The target was an N-acetyltransferase domain-containing protein from Pseudomonadota, or possibly one domain of it.

Target sequence: MSDIERHVSDTKGRYVLTRDGVEAELTYSIMSPQRIIADHTGVPDALRGSGAGRELVERLVADARAEGVTIIALCPFVRAQASRHPEWADVFS

Starting nanobody, numbered sequentially along the chain: QVQLVESGGGLVQPGRSLRLSCAASGYTLSDYGVAWYRQAPGKQRELVASINPNGRTYYADSVKGRFTISRDNGKNTVYLQMNSLKPEDTAVYYCNVGILGYWGQGTQVTVSS

In silico complex, binder last:
Amino acid sequence: MSDIERHVSDTKGRYVLTRDGVEAELTYSIMSPQRIIADHTGVPDALRGSGAGRELVERLVADARAEGVTIIALCPFVRAQASRHPEWADVFS
Amino acid sequence: QVQLVESGGGLVQPGRSLRLSCAASGYTLSDYGVAWYRQAPGKQRELVASINPNGRTYYADSVKGRFTISRDNGKNTVYLQMNSLKPEDTAVYYCNVGILGYWGQGTQVTVSS
């Protein structure tokens, strides 16, 4: 299982995946109780090709479904992931 | 000051029922999705059930058909009805408003013969 933590402070959220001491992240801004903007995905070279970015988006999607939240995919990586996954259409706008 | 307070945990025999409550103070829950998570000793925390603002619910496969999440907006409270409890349901149960990052302190559920 991936070791992903979610941190929320004020109007910002951050998912952090840690693997062998290296961190990848996905950040979002809270627009409203039911809407967020996924604005950045950062995967260090050490984790490139490991699926870290996809795992972060998968966790974001799972949480959004559970919480009744929709995602605006501003981040190009998140947008590309959403386009590959028509089954996620219920959480992206 | 915002708080989530879980209650209703306890020690029960297999096959029995418990009802957990999550009461919020300091803000109104009705605009937010609320989830129940659980964590057994030595295991990672897992999503059990959630209810979003429009009343749509989600359940982990391990609890479908046995657990029911509901909300009473008049009491600012979310419930988890747990029927047909099994030893593998033993865990600390937490309620959570994920978008706000709020967690309760947890309530222990122990299912043992």

All structures and binding effects described here were predicted by computation, and none was measured.

## Variant 1: G33->L

G33->L, in the binder's CDR1, was computed to be strongly unfavorable. The glycine had only grazed target E67, and with leucine the model could not place the nanobody reliably. Glycine has no side chain and can sit where nothing else fits, so leucine probably needed room that was not there. The starting design remained the incumbent.

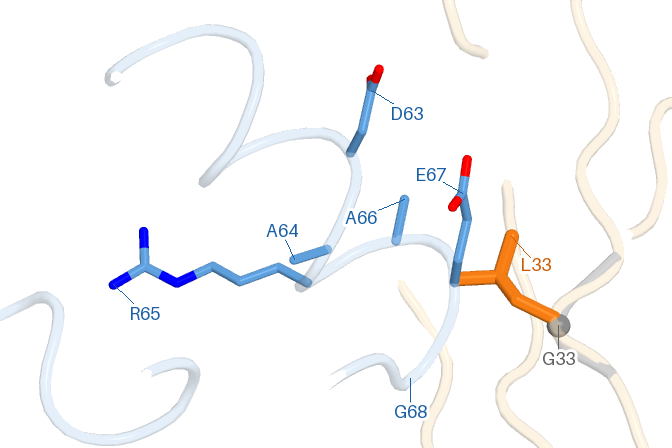
G33->L laid onto the earlier design's pose near target A66, E67 and G68, with the old side chain gray, the new one orange and target residues blue. These views use one predicted model apiece and draw its polar contacts as dashes; the text goes by what most predictions agree on, which may be fewer bonds.

## Variant 2: G101->E

Predicted affinity decreased with G101->E in CDR3, and the mutation was dropped. G101 had made marginal contact with V8 on a target strand, whereas the variant had no dependable binding mode. A charged carboxylate may have been a poor neighbor for that nonpolar valine, or the loop may have needed glycine's flexibility.

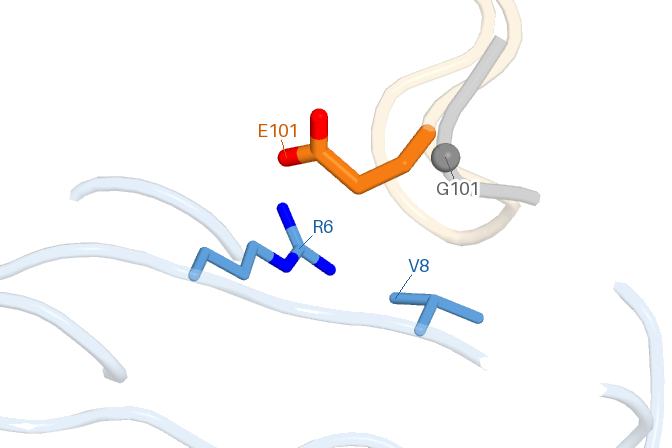
G101->E with target R6 and V8.

## Variant 3: D31->T/P53->V

D31->T/P53->V, spanning CDR1 and CDR2, ranked far lower than the incumbent. Both original residues had met the same target loop: binder D31 lay against P33 and made a backbone hydrogen bond to Q34, while binder P53 rested on Q34. The variant's placement was uncertain. Both new residues branch close to the backbone and could have reshaped their loops, but their effects could not be separated.

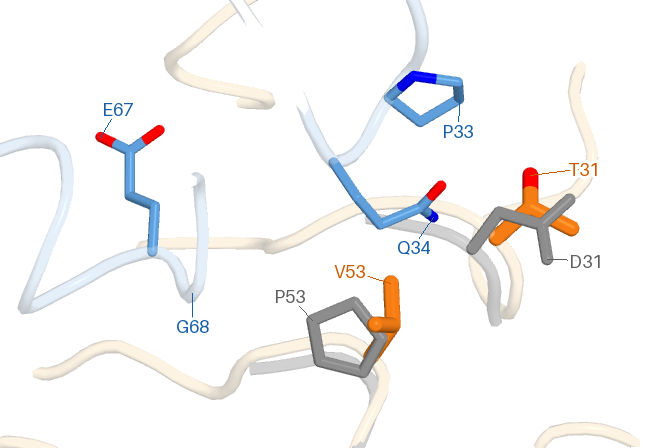
D31->T/P53->V with target P33, Q34, E67 and G68.

## Variant 4: L100->V

Shortening a CDR3 side chain with L100->V was predicted to weaken binding. The leucine had just reached target V8, and the valine variant yielded no trustworthy complex. So light a contact did not readily explain the loss, though valine's shorter reach or different backbone preference may have mattered. Leucine stayed.

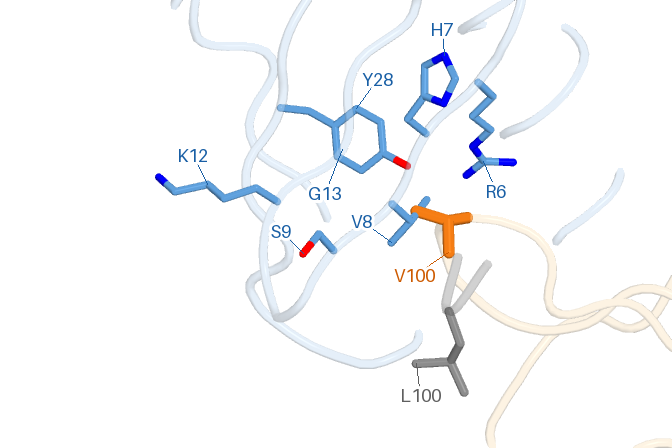
L100->V laid onto the earlier design's pose near target R6, V8 and Y28.

## Variant 5: S30->K/Y58->N

S30->K/Y58->N, in CDR1 and CDR2, ranked higher and became the incumbent. Neither serine nor lysine at binder position 30 contacted the target consistently. Binder Y58 had leaned on R65 and A66 of a target helix, which the smaller asparagine only brushed. The aromatic packing thus appeared dispensable, but the contacts did not explain the gain or show which mutation supplied it.

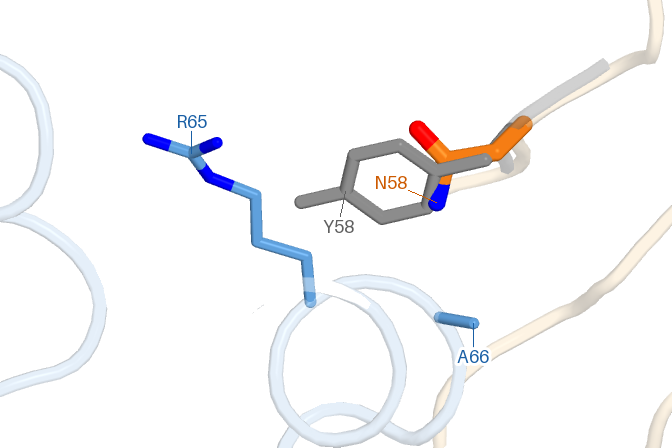
Y58->N with target R65 and A66.

## Variant 6: I99->L

By the model, I99->L in CDR3 made the nanobody much less likely to bind. I99 had nestled among target I30, P33, I36 and V69, a hydrophobic patch, and with leucine no convincing complex formed. The two side chains have the same size and differ in where they branch. The result therefore suggested that shape mattered here as well as hydrophobicity, and isoleucine was kept.

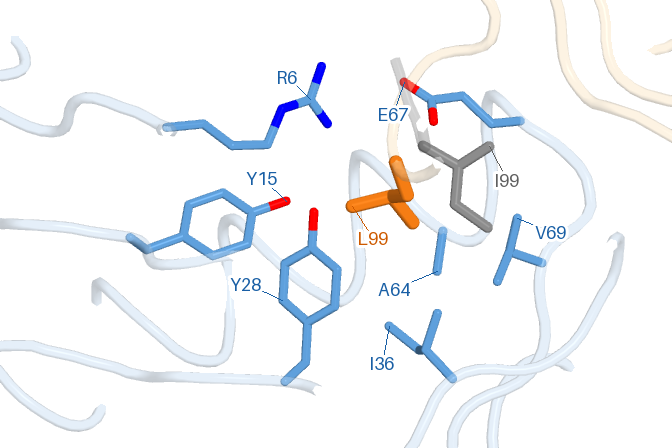
I99->L with target Y28, I36, A64, E67 and V69.

## Variant 7: P53->T

P53->T alone was computed to be highly unfavorable. This CDR2 proline had sat against target Q34, and its replacement left the binding mode unresolved. Proline restricts the backbone, so it may have held the loop in a useful shape that threonine could not maintain. Losing it could also have been enough to account for variant 3.

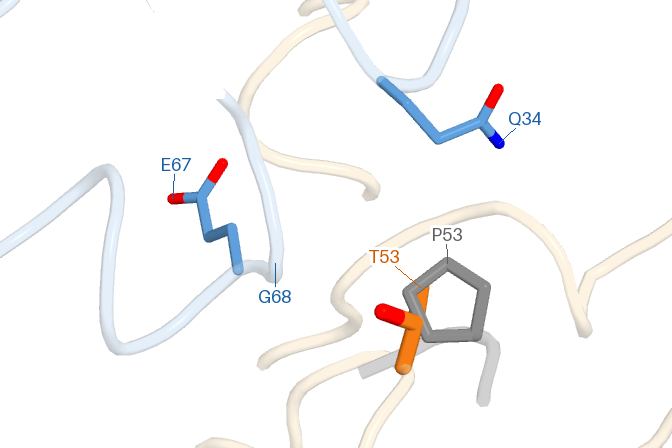
P53->T with target Q34, E67 and G68.

## Variant 8: G33->D/P53->A

Predicted affinity fell sharply with G33->D/P53->A. In the incumbent, binder G33 skimmed target E67 and binder P53 met target Q34, but the variant could not be positioned with confidence. Aspartate would have added bulk and a like charge beside E67, while alanine removed the proline's constraint. Either was a plausible cause, since each position had already resisted a single mutation.

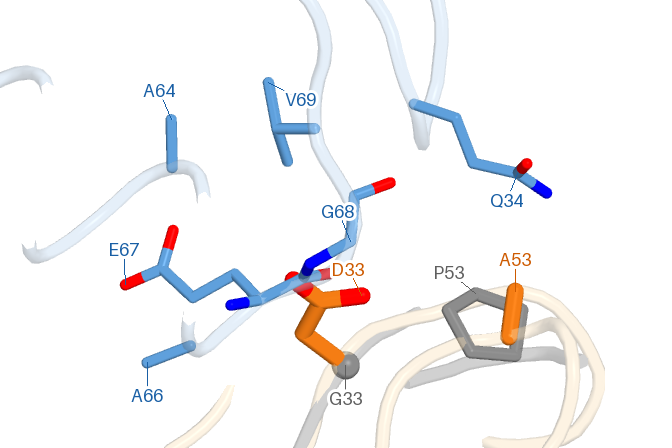
G33->D/P53->A laid onto the earlier design's pose near target Q34, A66, E67 and G68.

## Variant 9: G98->Y/L100->G

The CDR3 pair G98->Y/L100->G ranked much lower and was discarded. Binder G98 had formed a backbone hydrogen bond with target R6, and L100 had lightly touched target V8. No reliable complex remained. A tyrosine ring may have crowded the close approach to R6, and the new glycine may have loosened the loop, but neither change was isolated.

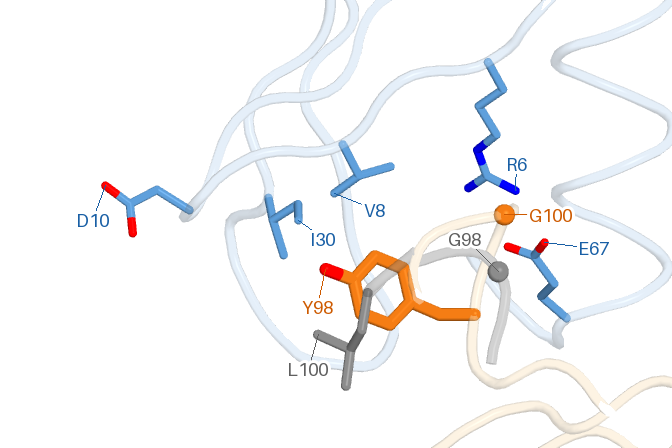
G98->Y/L100->G laid onto the earlier design's pose near target R6, V8, I30 and E67.

## Variant 10: N96->G

N96->G, at the base of CDR3, was predicted to strengthen binding greatly and gave the new incumbent. The asparagine had made no persistent target contact, and the glycine only grazed target E67. The larger change was a shift in the whole pose. Binder Y32 gained packing against target Q34, binder A35 settled against E67, and framework Y37 formed a hydrogen bond to target R6. In exchange, binder D31, N52 and P53 gave up their packing against target P33, G68 and Q34, respectively.

Removing the side chain probably made room, or freed the loop, for a better seating around E67. A residue that contacts nothing on the target can still influence how its neighbors do.

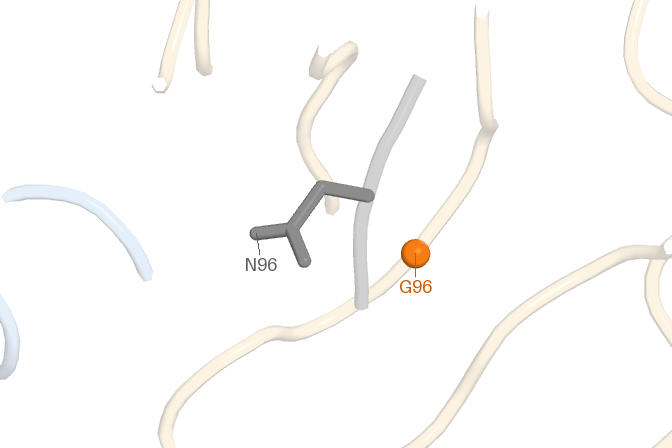
N96->G, with no target residue close enough to be drawn.

## Variant 11: I51->T

Predicted affinity increased with I51->T in CDR2, and this variant took over as the incumbent. The isoleucine had made faint contact with target A66, while the threonine had no lasting target contact. Binder R56, however, now lay against target R65. The benefit was probably indirect, with the smaller, more polar residue letting CDR2 settle differently against the helix.

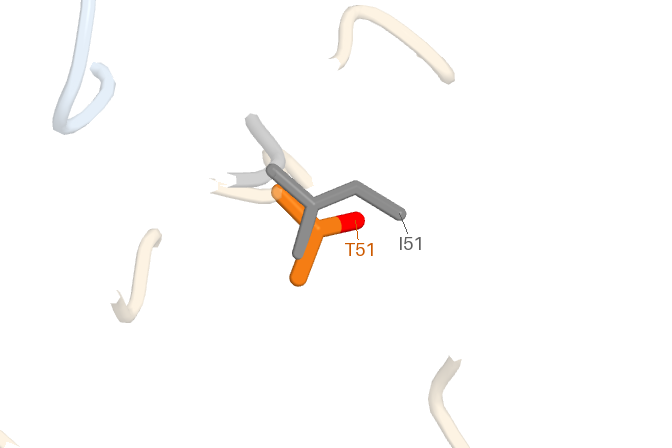
I51->T, with no target residue near enough to appear.

## Variant 12: N58->Y

Restoring the CDR2 tyrosine with N58->Y left predicted affinity about the same, so the incumbent kept its asparagine. N58 had brushed target A66, whereas tyrosine made no consistent contact, and binder N52 gained a hydrogen bond to the A66 backbone. In the shifted pose the ring did not recover its original packing, which suggested that position 58 had become peripheral.

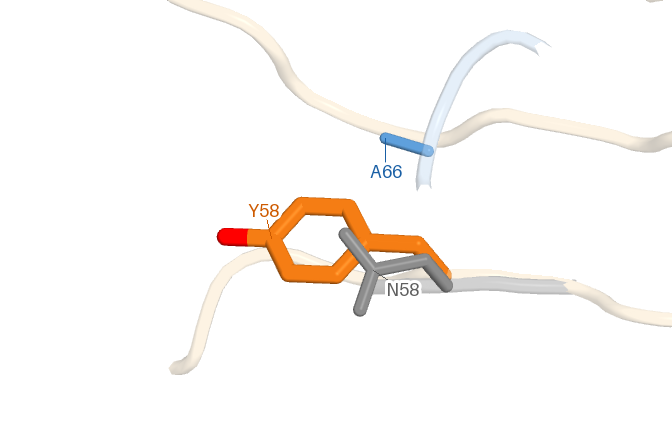
N58->Y with target A66.

## Variant 13: L100->M

L100->M was computed to be roughly neutral and was not adopted. By now this CDR3 leucine lay against target I30 and P33. The longer, more flexible methionine kept those contacts and also reached target S32 and V69, but binder A35 and Y37 lost their packing against target E67. The gains and losses may have offset each other.

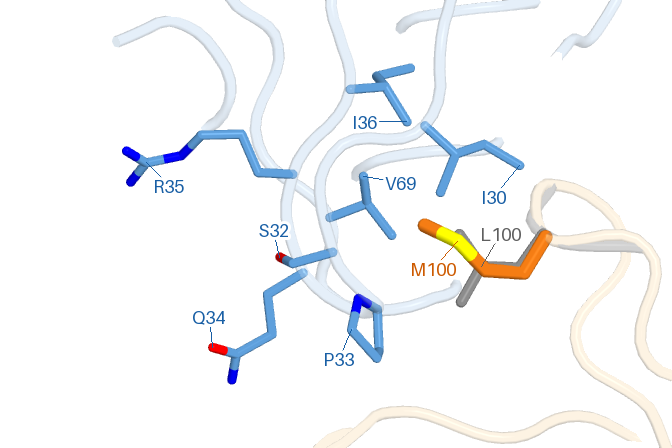
L100->M with target I30, S32, P33 and V69.

## Variant 14: D31->L/T51->I

D31->L/T51->I ranked lower than the incumbent. Binder L31 kept the hydrogen bond to target Q34, as a backbone interaction can when the side chain changes. The restored I51 again skimmed target A66, but binder N52 lost its hydrogen bonds to the backbone of target R65 and G68. Binder R56 also left the vicinity of the like-charged R65. A rearranged CDR2 fitted the earlier preference for T51, although a cost from L31 could not be excluded.

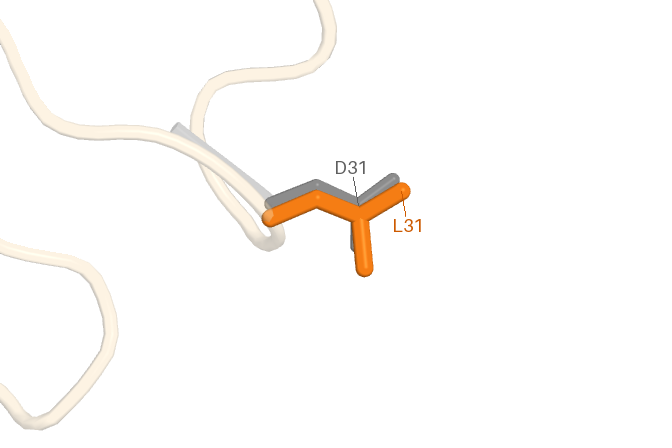
D31->L, with no target residue within drawing range.

## Variant 15: Y32->F/S50->D

The model judged Y32->F/S50->D far less likely to bind. Binder Y32, in CDR1, had covered target P33 and Q34, while S50, in CDR2, sat against target A66 and hydrogen-bonded to its backbone. The variant had no well-defined pose. Phenylalanine retained the ring but lacked the hydroxyl, and aspartate could not donate a hydrogen bond to a backbone carbonyl as serine can. Aspartate seemed the harsher change, but the pair did not establish that.

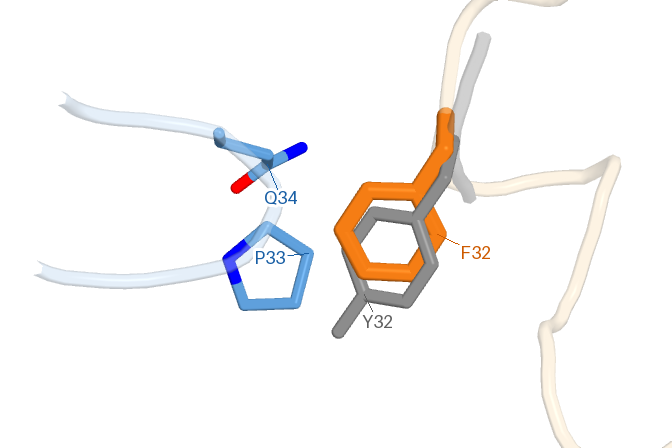
Y32->F with target P33 and Q34.

## Variant 16: N58->D/L100->F

N58->D/L100->F was predicted to weaken binding considerably. Binder D58 brushed target A66 just as asparagine had, and F100 kept target I30 and P33 while adding V69. Elsewhere, binder N52 lost its hydrogen bond to the target G68 backbone, and binder I99 no longer lay against target E67. The rigid ring may have displaced neighboring I99, though the new charge at position 58 could also have contributed.

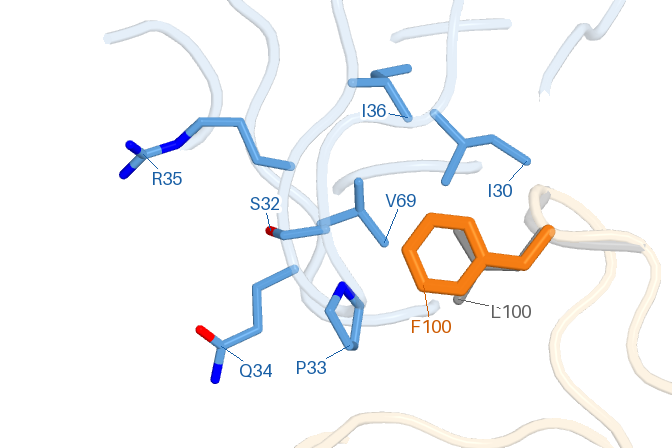
L100->F with target I30, P33, I36 and V69.

## Variant 17: V97->R

V97->R in CDR3 ranked far lower. The valine had rested against target E67. Arginine instead hydrogen-bonded to the backbone of target P33 and E67, with no salt bridge to the glutamate, and binder G33 gained a backbone-to-backbone bond with E67. Meanwhile, binder D31 lost its bond to target Q34, and binder N52 its bond to target G68. The long, charged side chain apparently won new bonds by disturbing the fit of the other loops.

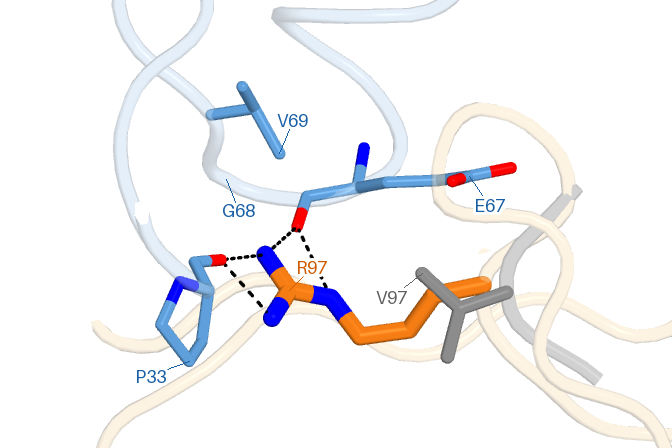
V97->R with target P33, E67, G68 and V69.

## Variant 18: P53->V/G96->N

Predicted affinity dropped steeply with P53->V/G96->N. In the incumbent, binder P53 no longer had a stable target contact and G96 only grazed target E67, yet the variant could not be placed reliably. Restoring asparagine reversed the large gain of variant 10, and valine removed a proline that may have shaped CDR2. Their separate shares of the loss were unknown.

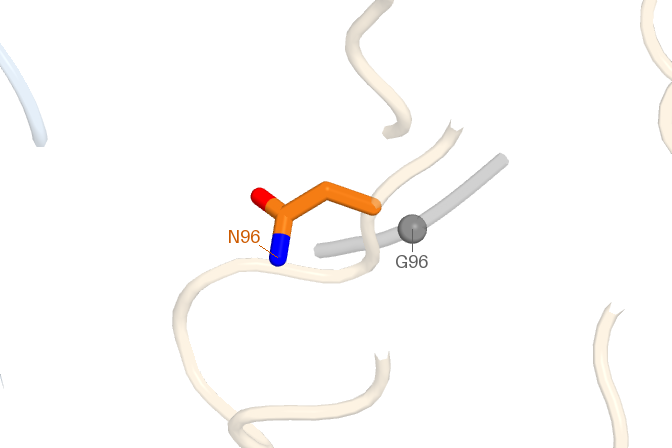
G96->N, with no target residue close enough to be shown.

## Variant 19: S50->F

S50->F in CDR2 was computed to be very unfavorable. The serine had fitted against target A66 and hydrogen-bonded to its backbone, and phenylalanine left no credible binding mode. The ring was probably too large for this close approach and had no hydroxyl to offer. Together with variant 15, this suggested a need for a small, neutral hydrogen-bond donor.

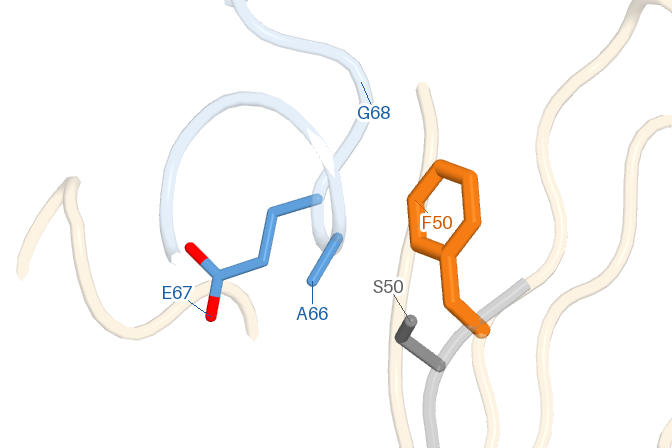
S50->F with target A66, E67 and G68.

## What the target wanted from a binder

The best design was variant 11, carrying S30->K/I51->T/Y58->N/N96->G. It ranked far higher than the start, and its interface was predicted with confidence.

Final sequence: QVQLVESGGGLVQPGRSLRLSCAASGYTLKDYGVAWYRQAPGKQRELVASTNPNGRTNYADSVKGRFTISRDNGKNTVYLQMNSLKPEDTAVYYCGVGILGYWGQGTQVTVSS

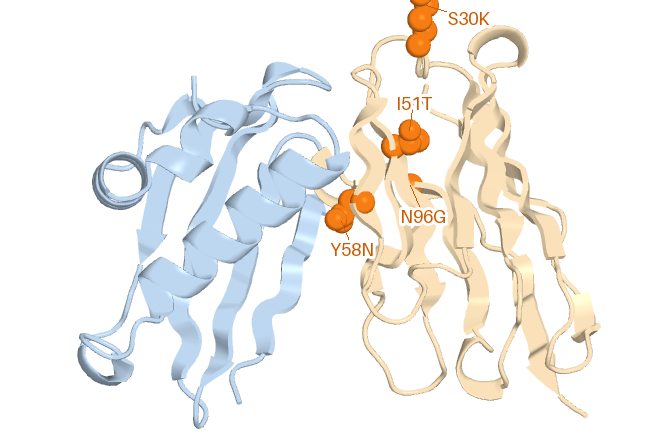
The whole final complex, with the target pale blue, the binder pale orange and the side chains that differ from the start as orange spheres.

The predictions favored a close fit around target E67 and the hydrophobic surface beside it. Binder A35, Y37, V97 and I99 surrounded E67, which hydrogen-bonded to Y37 and to the backbone of G98 and I99. Y37 and G98 also bonded to target R6. I99 lay among target Y28, I36, D63, A64 and V69, with a backbone bond to Y28, and L100 covered target I30 and P33. The favored side chains were compact valine at 97, isoleucine at 99, and leucine or methionine at 100.

On one flank, the aromatic rings of binder Y27 and Y32 met target P33, while Y32 and the D31 backbone engaged target Q34. On the other, the small polar residues S50 and N52 bonded to the target backbone at R65, A66 and G68. Binder R56 formed a salt bridge with target D90, despite lying against the like-charged R65.

The predictions also favored residues that probably acted through room and loop shape: glycine at binder positions 33, 96 and 101, threonine at 51 and proline at 53. They argued against bulk at 33 and 50, arginine at 97, valine at 100 and even leucine at 99. Extra contacts at one position did not improve predicted binding when they came with losses around target E67 or along the neighboring backbone.